Biochemist: The only tryptophan in our target, a DUF1805 domain-containing protein from Paenibacillus, lies at the site this nanobody faces.

The target sequence is MMQMVPYILDNGKTVIGVEVKLPKTTLLVWMTDKGYIMCGALDVELLNRDLAERGILAGRAVGVRTLEQLMEAPLESVTTHAEQIGIHVGMSGKDALLLLS

The starting nanobody is EVQLVESGGGLVQPGGSLRLSCAASGSIDDINAMAWYRQAPGKGRELVAGIYKYLGTNYADSVKGRFTISRDNAKNTLYLQMNSLRPEDTAVYYCAFIRIDEVTVKLIRYWGQGTLVTVSS

Structure prediction before any mutation:
Amino acid sequence: MMQMVPYILDNGKTVIGVEVKLPKTTLLVWMTDKGYIMCGALDVELLNRDLAERGILAGRAVGVRTLEQLMEAPLESVTTHAEQIGIHVGMSGKDALLLLS
Amino acid sequence: EVQLVESGGGLVQPGGSLRLSCAASGSIDDINAMAWYRQAPGKGRELVAGIYKYLGTNYADSVKGRFTISRDNAKNTLYLQMNSLRPEDTAVYYCAFIRIDEVTVKLIRYWGQGTLVTVSS
């Protein structure tokens, strides 16, 4: 089962949440037109190493089971390009989305 | 097409209360979020409060504890209860309904015409 939901950040910009319920796992993403934050399934090291030329702005939070949790959880890993715009490990998903909006 | 009509604005003294309403007509079956924004003269439009189908509510820091967003699904109406009003709350208040076109992954927003709230002695 898949759903898409909007959320309006404190700066008035709207982000899009995607939830995909798979057997024994739930995939979660919050995205803007600039980048995204995602649950633990995101391979940040691959993005930085093999796909660096794409300039992907992304972060990962682990241990999240809902879009609400992903919004509030601290990022455990972020892409190098995300760091260049001020997104860092430990930052909340919401604060990262403000920088991506 | 969705049409939104705000009402309930007016002149009120500091410390007073108002209840804004936003009546929706037309097809609203796929609306995922509803919100109040406001715009003071010479400023940009800012979020006041949002209510979401699956994500509860949120509020601007400046209105937390004073304003309450709610909805009546039977009447297709969005409300904003505004208590302890301050002069800085003076603005035109707009309701917005938001859906996602899941094919294109685009946001579609519907806006009302706005209702003026003036907080002044």

How do they meet?

Structural biologist: All structures and binding effects here are computed, not measured. Numbering is sequential along each chain, not by an antibody scheme. The binder's CDRs and framework cover the target's strand from M4 to I8, along with nearby G12, T14, I16, the tryptophan W30 and helical E68. Each design is compared with the incumbent, the best so far.

Biochemist: Does N32D+I98F make this a better binder?

Structural biologist: No, it is predicted to be far worse. In CDR1, D32 keeps the asparagine's contact with target P6. In CDR3, I98 lies against target P6 and I8, whereas F98 reaches only I8, and binder L107 loses target I16. A bulky ring or a new charge may disturb this nonpolar patch, but I can't separate them.

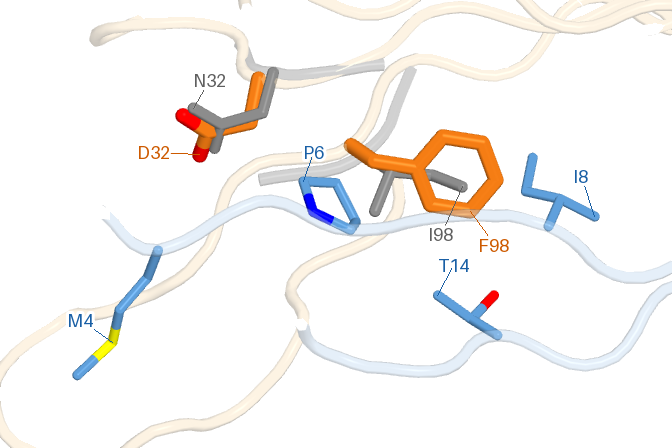
Binder changes I98F and N32D near target M4, P6, I8 and T14, with old side chains gray, new ones orange and target residues blue. Throughout, dashed lines are the polar contacts of just the one model drawn; only those that persist from model to model count as bonds in the text.

Biochemist: Tighter or looser binding after I108L?

Structural biologist: Neither, really, in the prediction. Neither side chain at this CDR3 position makes steady contact with the target. Elsewhere, binder A33 gains target P6 while binder Y37 loses target I8. The starting design stays the incumbent.

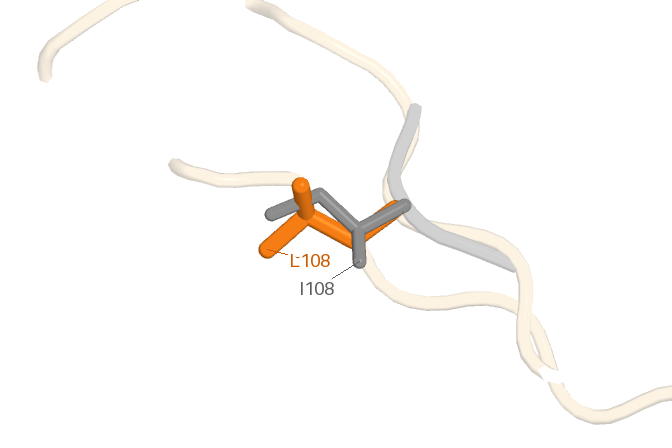
Binder change I108L, with no target residue close enough to draw.

Biochemist: Claim: Y52F+R109T binds better than the incumbent. Agree or disagree?

Structural biologist: Disagree; it is expected to bind much worse, and it has no reliable pose. Y52 in CDR2 rests on target Y7 and I8 and hydrogen-bonds to the I8 backbone, while R109 in CDR3 only grazes target T14. Phenylalanine lacks the hydroxyl for that bond, a plausible cost, though R109T may contribute.

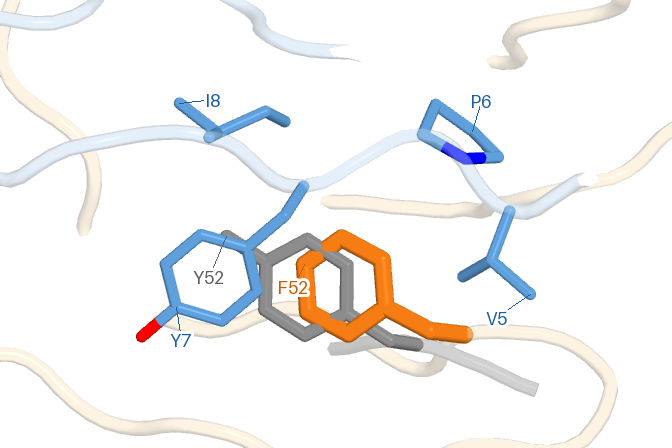
Binder change Y52F beside target V5, P6, Y7 and I8.

Biochemist: Evaluate Y52R+I98Y: better, worse or equivalent?

Structural biologist: Far worse by prediction, with no trustworthy placement. Arginine puts a flexible, charged chain where a ring meets target Y7 and I8, and tyrosine adds bulk where isoleucine meets target P6 and I8. Either could spoil the fit.

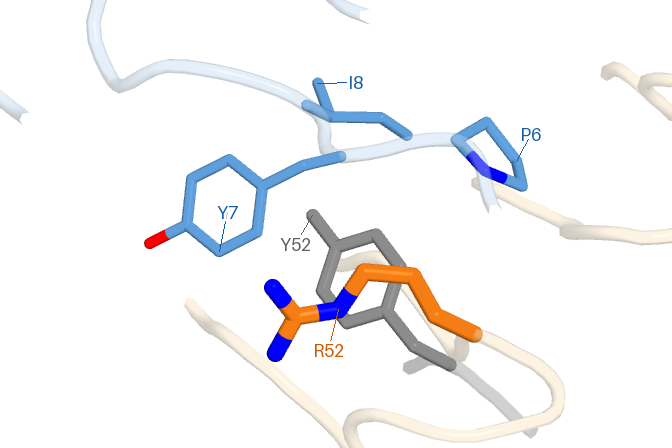
Binder change Y52R beside target P6, Y7 and I8.

Biochemist: Does N58A+L107F improve the binder?

Structural biologist: No, modelled binding falls sharply and the pose becomes uncertain. N58 in CDR2 hydrogen-bonds to target Y7 and the I8 backbone, which alanine's methyl cannot do. L107 in CDR3 sits against target T14 and I16, where phenylalanine may be too large.

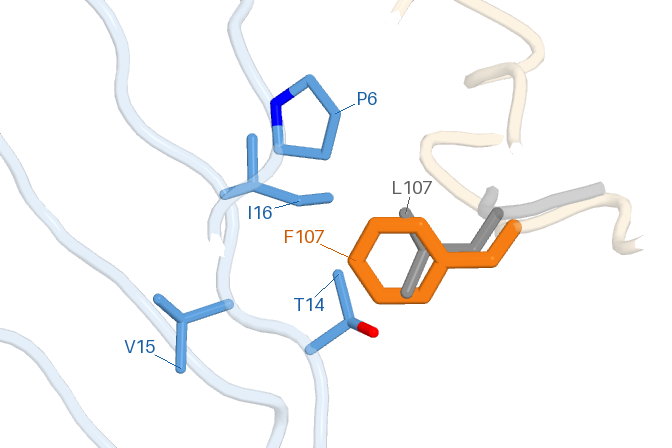
Binder change L107F near target P6, T14, V15 and I16.

Biochemist: Is binding tighter or looser with A33F+E102F?

Structural biologist: Much looser, the prediction says, and no dependable pose emerges. A33 in CDR1 just brushes target P6, so there may be little room for a ring. E102 in CDR3 leans on target M4 and also becomes bulkier, so the cause is unresolved.

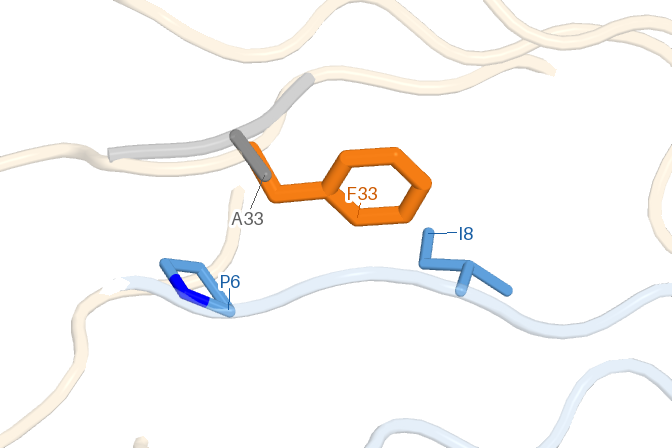
Binder change A33F near target P6 and I8, with the variant laid onto the earlier design's pose.

Biochemist: Suppose I claim L55K+L107V beats the incumbent.

Structural biologist: I agree; it is predicted to bind better and becomes the incumbent. L55 in CDR2 touches target Y7, W30 and E68, yet K55 has no steady partner here. V107 keeps target T14 and I16 with a smaller side chain, and binder Y37 loses target I8. These contacts don't explain the gain, and neither change can take the credit alone.

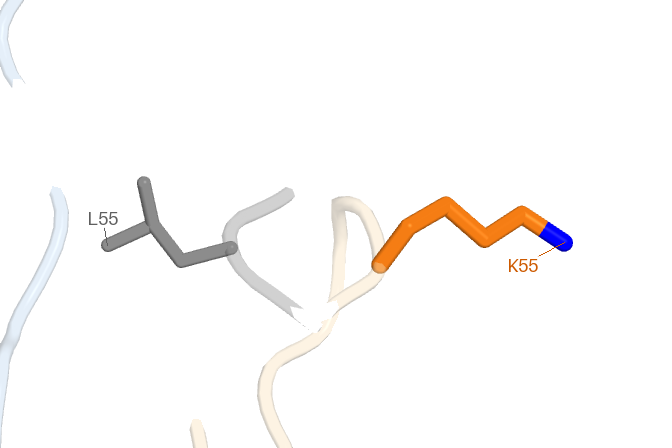
Binder change L55K, with the old binder laid onto the new pose and no target residue close enough to draw.

Biochemist: How does Y52P+N58D+V105I+V107A rate: better, worse or equivalent?

Structural biologist: Far worse in the model, without a credible pose. Proline removes the ring and hydrogen bond at 52, and aspartate cannot donate a bond to the target's I8 backbone as N58 can. In CDR3, I105 adds bulk by target M4, while A107 offers less to target T14 and I16. Any of these could matter.

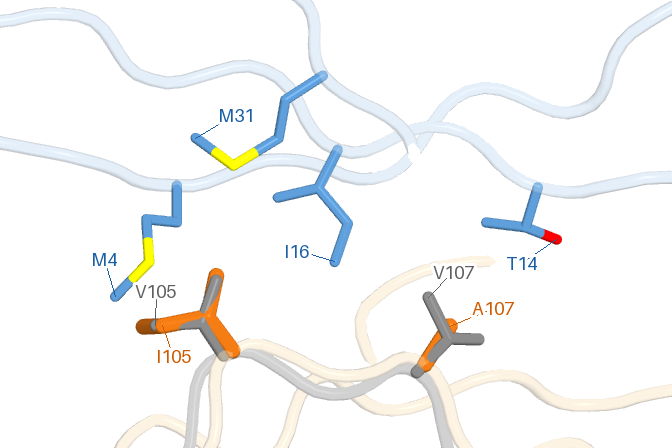
Binder changes V105I and V107A near target M4, T14, I16 and M31.

Biochemist: Does N32Q make a better binder?

Structural biologist: Yes, the prediction says it does, and it becomes the incumbent. Q32 keeps the contact with target P6 and adds a hydrogen bond to the target's M4 backbone. Glutamine is one methylene longer than asparagine, which probably brings its amide within reach of the strand. This time the gain belongs to a single change.

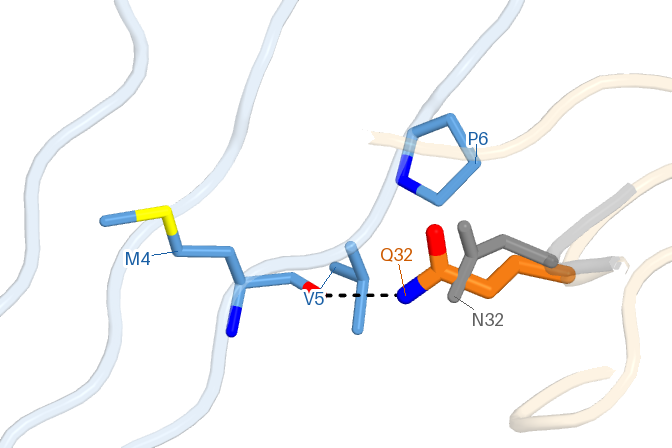
Binder change N32Q beside target M4, V5 and P6.

Biochemist: Tighter or looser after Q32I+E102V?

Structural biologist: Predicted to be much looser. I32 still touches target P6 but loses the bond to the M4 backbone, and V102 hardly reaches target M4. Binder Y54 also loses target V5, and binder I98 loses target P6. That fits a role for the amide at 32, although shortening 102 may also hurt.

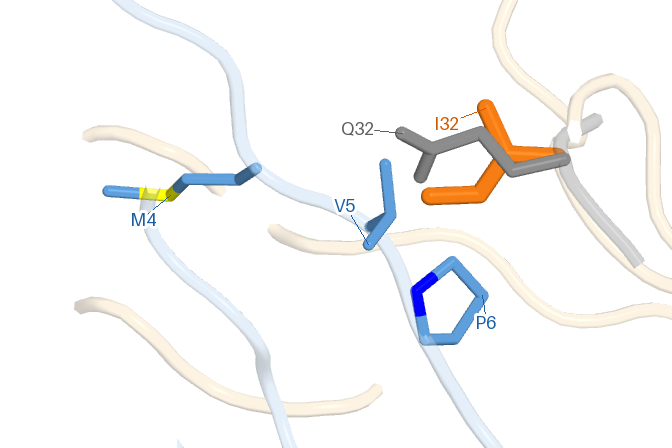
Binder change Q32I beside target M4, V5 and P6.

Biochemist: Claim: Q32Y+Y52L+I100L+V105T is the better binder. Do you agree?

Structural biologist: No; computed binding is far worse, and the nanobody docks differently. Y32 now hydrogen-bonds to the target's V62 backbone and touches V62, A73 and P74. L52 meets target P74, L100 meets Q69, and T105 meets T66 and Q69. All four have left the original strand, and their new partners apparently don't compensate.

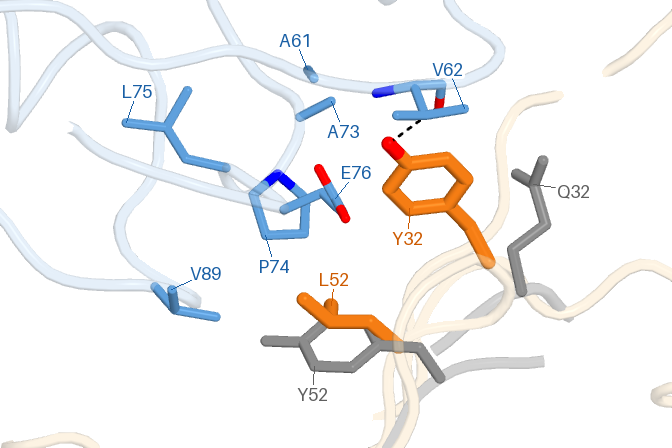
Binder changes Q32Y and Y52L near target V62, A73, P74 and their neighbors, with the old binder laid onto the new pose.

Biochemist: Evaluate K55M: better, worse or equivalent?

Structural biologist: Equivalent, as predicted, so the incumbent stays. In the current model, K55 touches only target Y7. Flexible, nonpolar methionine spreads across target Y7, W30, L67 and E68, and binder Y37 regains target I8. Broader contact does not automatically improve the prediction.

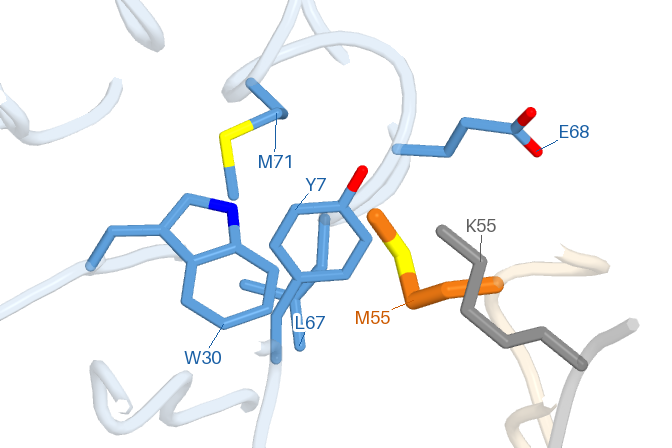
Binder change K55M near target Y7, W30, L67, E68 and M71.

Biochemist: Does R109L make this a better binder?

Structural biologist: No, a far worse one by prediction, with no convincing pose. In the incumbent, R109 hydrogen-bonds to target T14, which leucine's side chain cannot do. The change is isolated, so leucine suits this setting poorly, but whether the lost bond, the lost charge or its branched shape is responsible remains open.

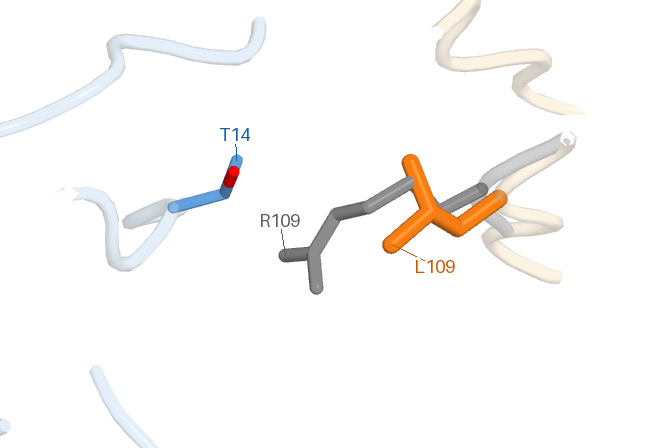
Binder change R109L near target T14, with the variant laid onto the earlier design's pose.

Biochemist: Tighter or looser with K55M+I100V?

Structural biologist: Expected binding is about the same, and the incumbent stands. M55 again extends from target Y7 to W30, L67 and E68. In CDR3, V100 keeps isoleucine's partners, target M4, V5, P6 and I16, while binder E102 gains a hydrogen bond to the target's M4 backbone. Since K55M alone is also neutral, isoleucine's extra carbon seems dispensable.

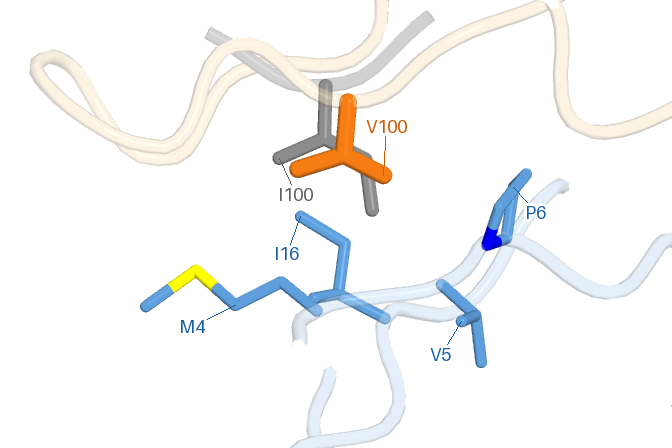
Binder change I100V beside target M4, V5, P6 and I16.

Biochemist: Agree or disagree: Q32Y+A35L+Y54F+I100P binds better than the incumbent?

Structural biologist: Disagree; predicted binding is much worse, and the placement is unreliable. Tyrosine replaces the amide that bonds to the target's M4 backbone, and leucine enlarges a CDR1 residue that skims target I8. F54 drops a hydroxyl near target V5, and proline may distort CDR3 over target M4 to P6. I can't single one out.

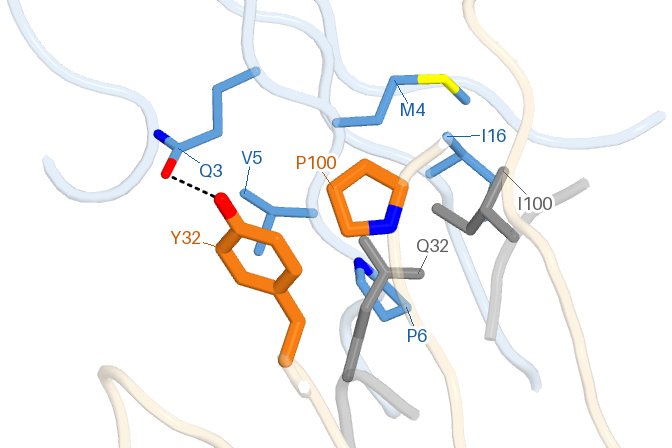
Binder changes Q32Y and I100P near target Q3, M4, V5, P6 and I16.

Biochemist: Evaluate Y52H+K55M+I100V+R109M: better, worse or equivalent?

Structural biologist: A better binder by prediction, and the new incumbent. H52 preserves tyrosine's contacts with target Y7 and I8, including the backbone hydrogen bond. M55 covers target Y7, W30, E68 and M71, and V100 keeps its partners. M109 has no steady contact, so the bond to target T14 is not essential here. Binder L47 gains target D10 and G12, and binder N58 trades target Y7 for a hydrogen bond to D10. Because K55M+I100V is neutral, the gain probably involves H52, M109 or their interplay with the rest.

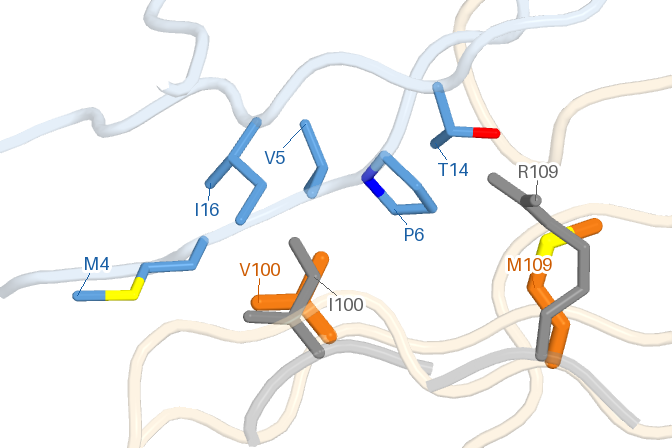
Binder changes I100V and R109M near target M4, V5, P6, T14 and I16.

Biochemist: Which design is best overall?

Structural biologist: That one, carrying N32Q+Y52H+L55M+I100V+L107V+R109M relative to the start. It is predicted to bind far better than the starting nanobody, with a confidently modelled interface.

Its sequence is EVQLVESGGGLVQPGGSLRLSCAASGSIDDIQAMAWYRQAPGKGRELVAGIHKYMGTNYADSVKGRFTISRDNAKNTLYLQMNSLRPEDTAVYYCAFIRVDEVTVKVIMYWGQGTLVTVSS

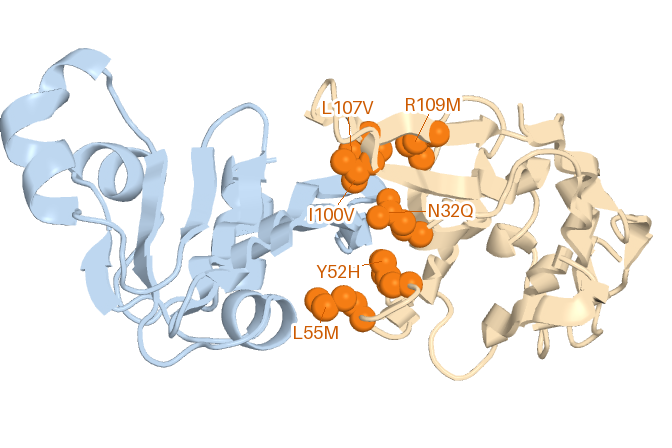
The whole final complex, with the target pale blue, the binder pale orange and side chains that differ from the start as orange spheres.

Biochemist: So what does this target want from a binder?

Structural biologist: The predictions favor hydrogen bonds to its exposed backbone: binder Q32 and E102 to target M4, H52 and N58 to target I8, and framework Y37 to target G12. Glutamine at 32 has the cleanest evidence, and 52 seems to need a ring that can hydrogen-bond, such as tyrosine or histidine.

They also favor modest aliphatic side chains in CDR3: I98 on target P6 and I8, V100 on M4 to P6 and I16, V105 on M4, and V107 on T14 and I16. Framework L47 covers target I8, D10 and G12. Binder position 55, by the tryptophan, accepts lysine or methionine about equally.

The predictions argue against leucine at 109, though methionine is tolerated there alongside other changes. They also disfavor designs that put aromatic bulk at 32, 33, 98, 102 or 107, or strip the hydrogen-bonding groups from 32, 52 or 58, although those warnings all come from combined changes.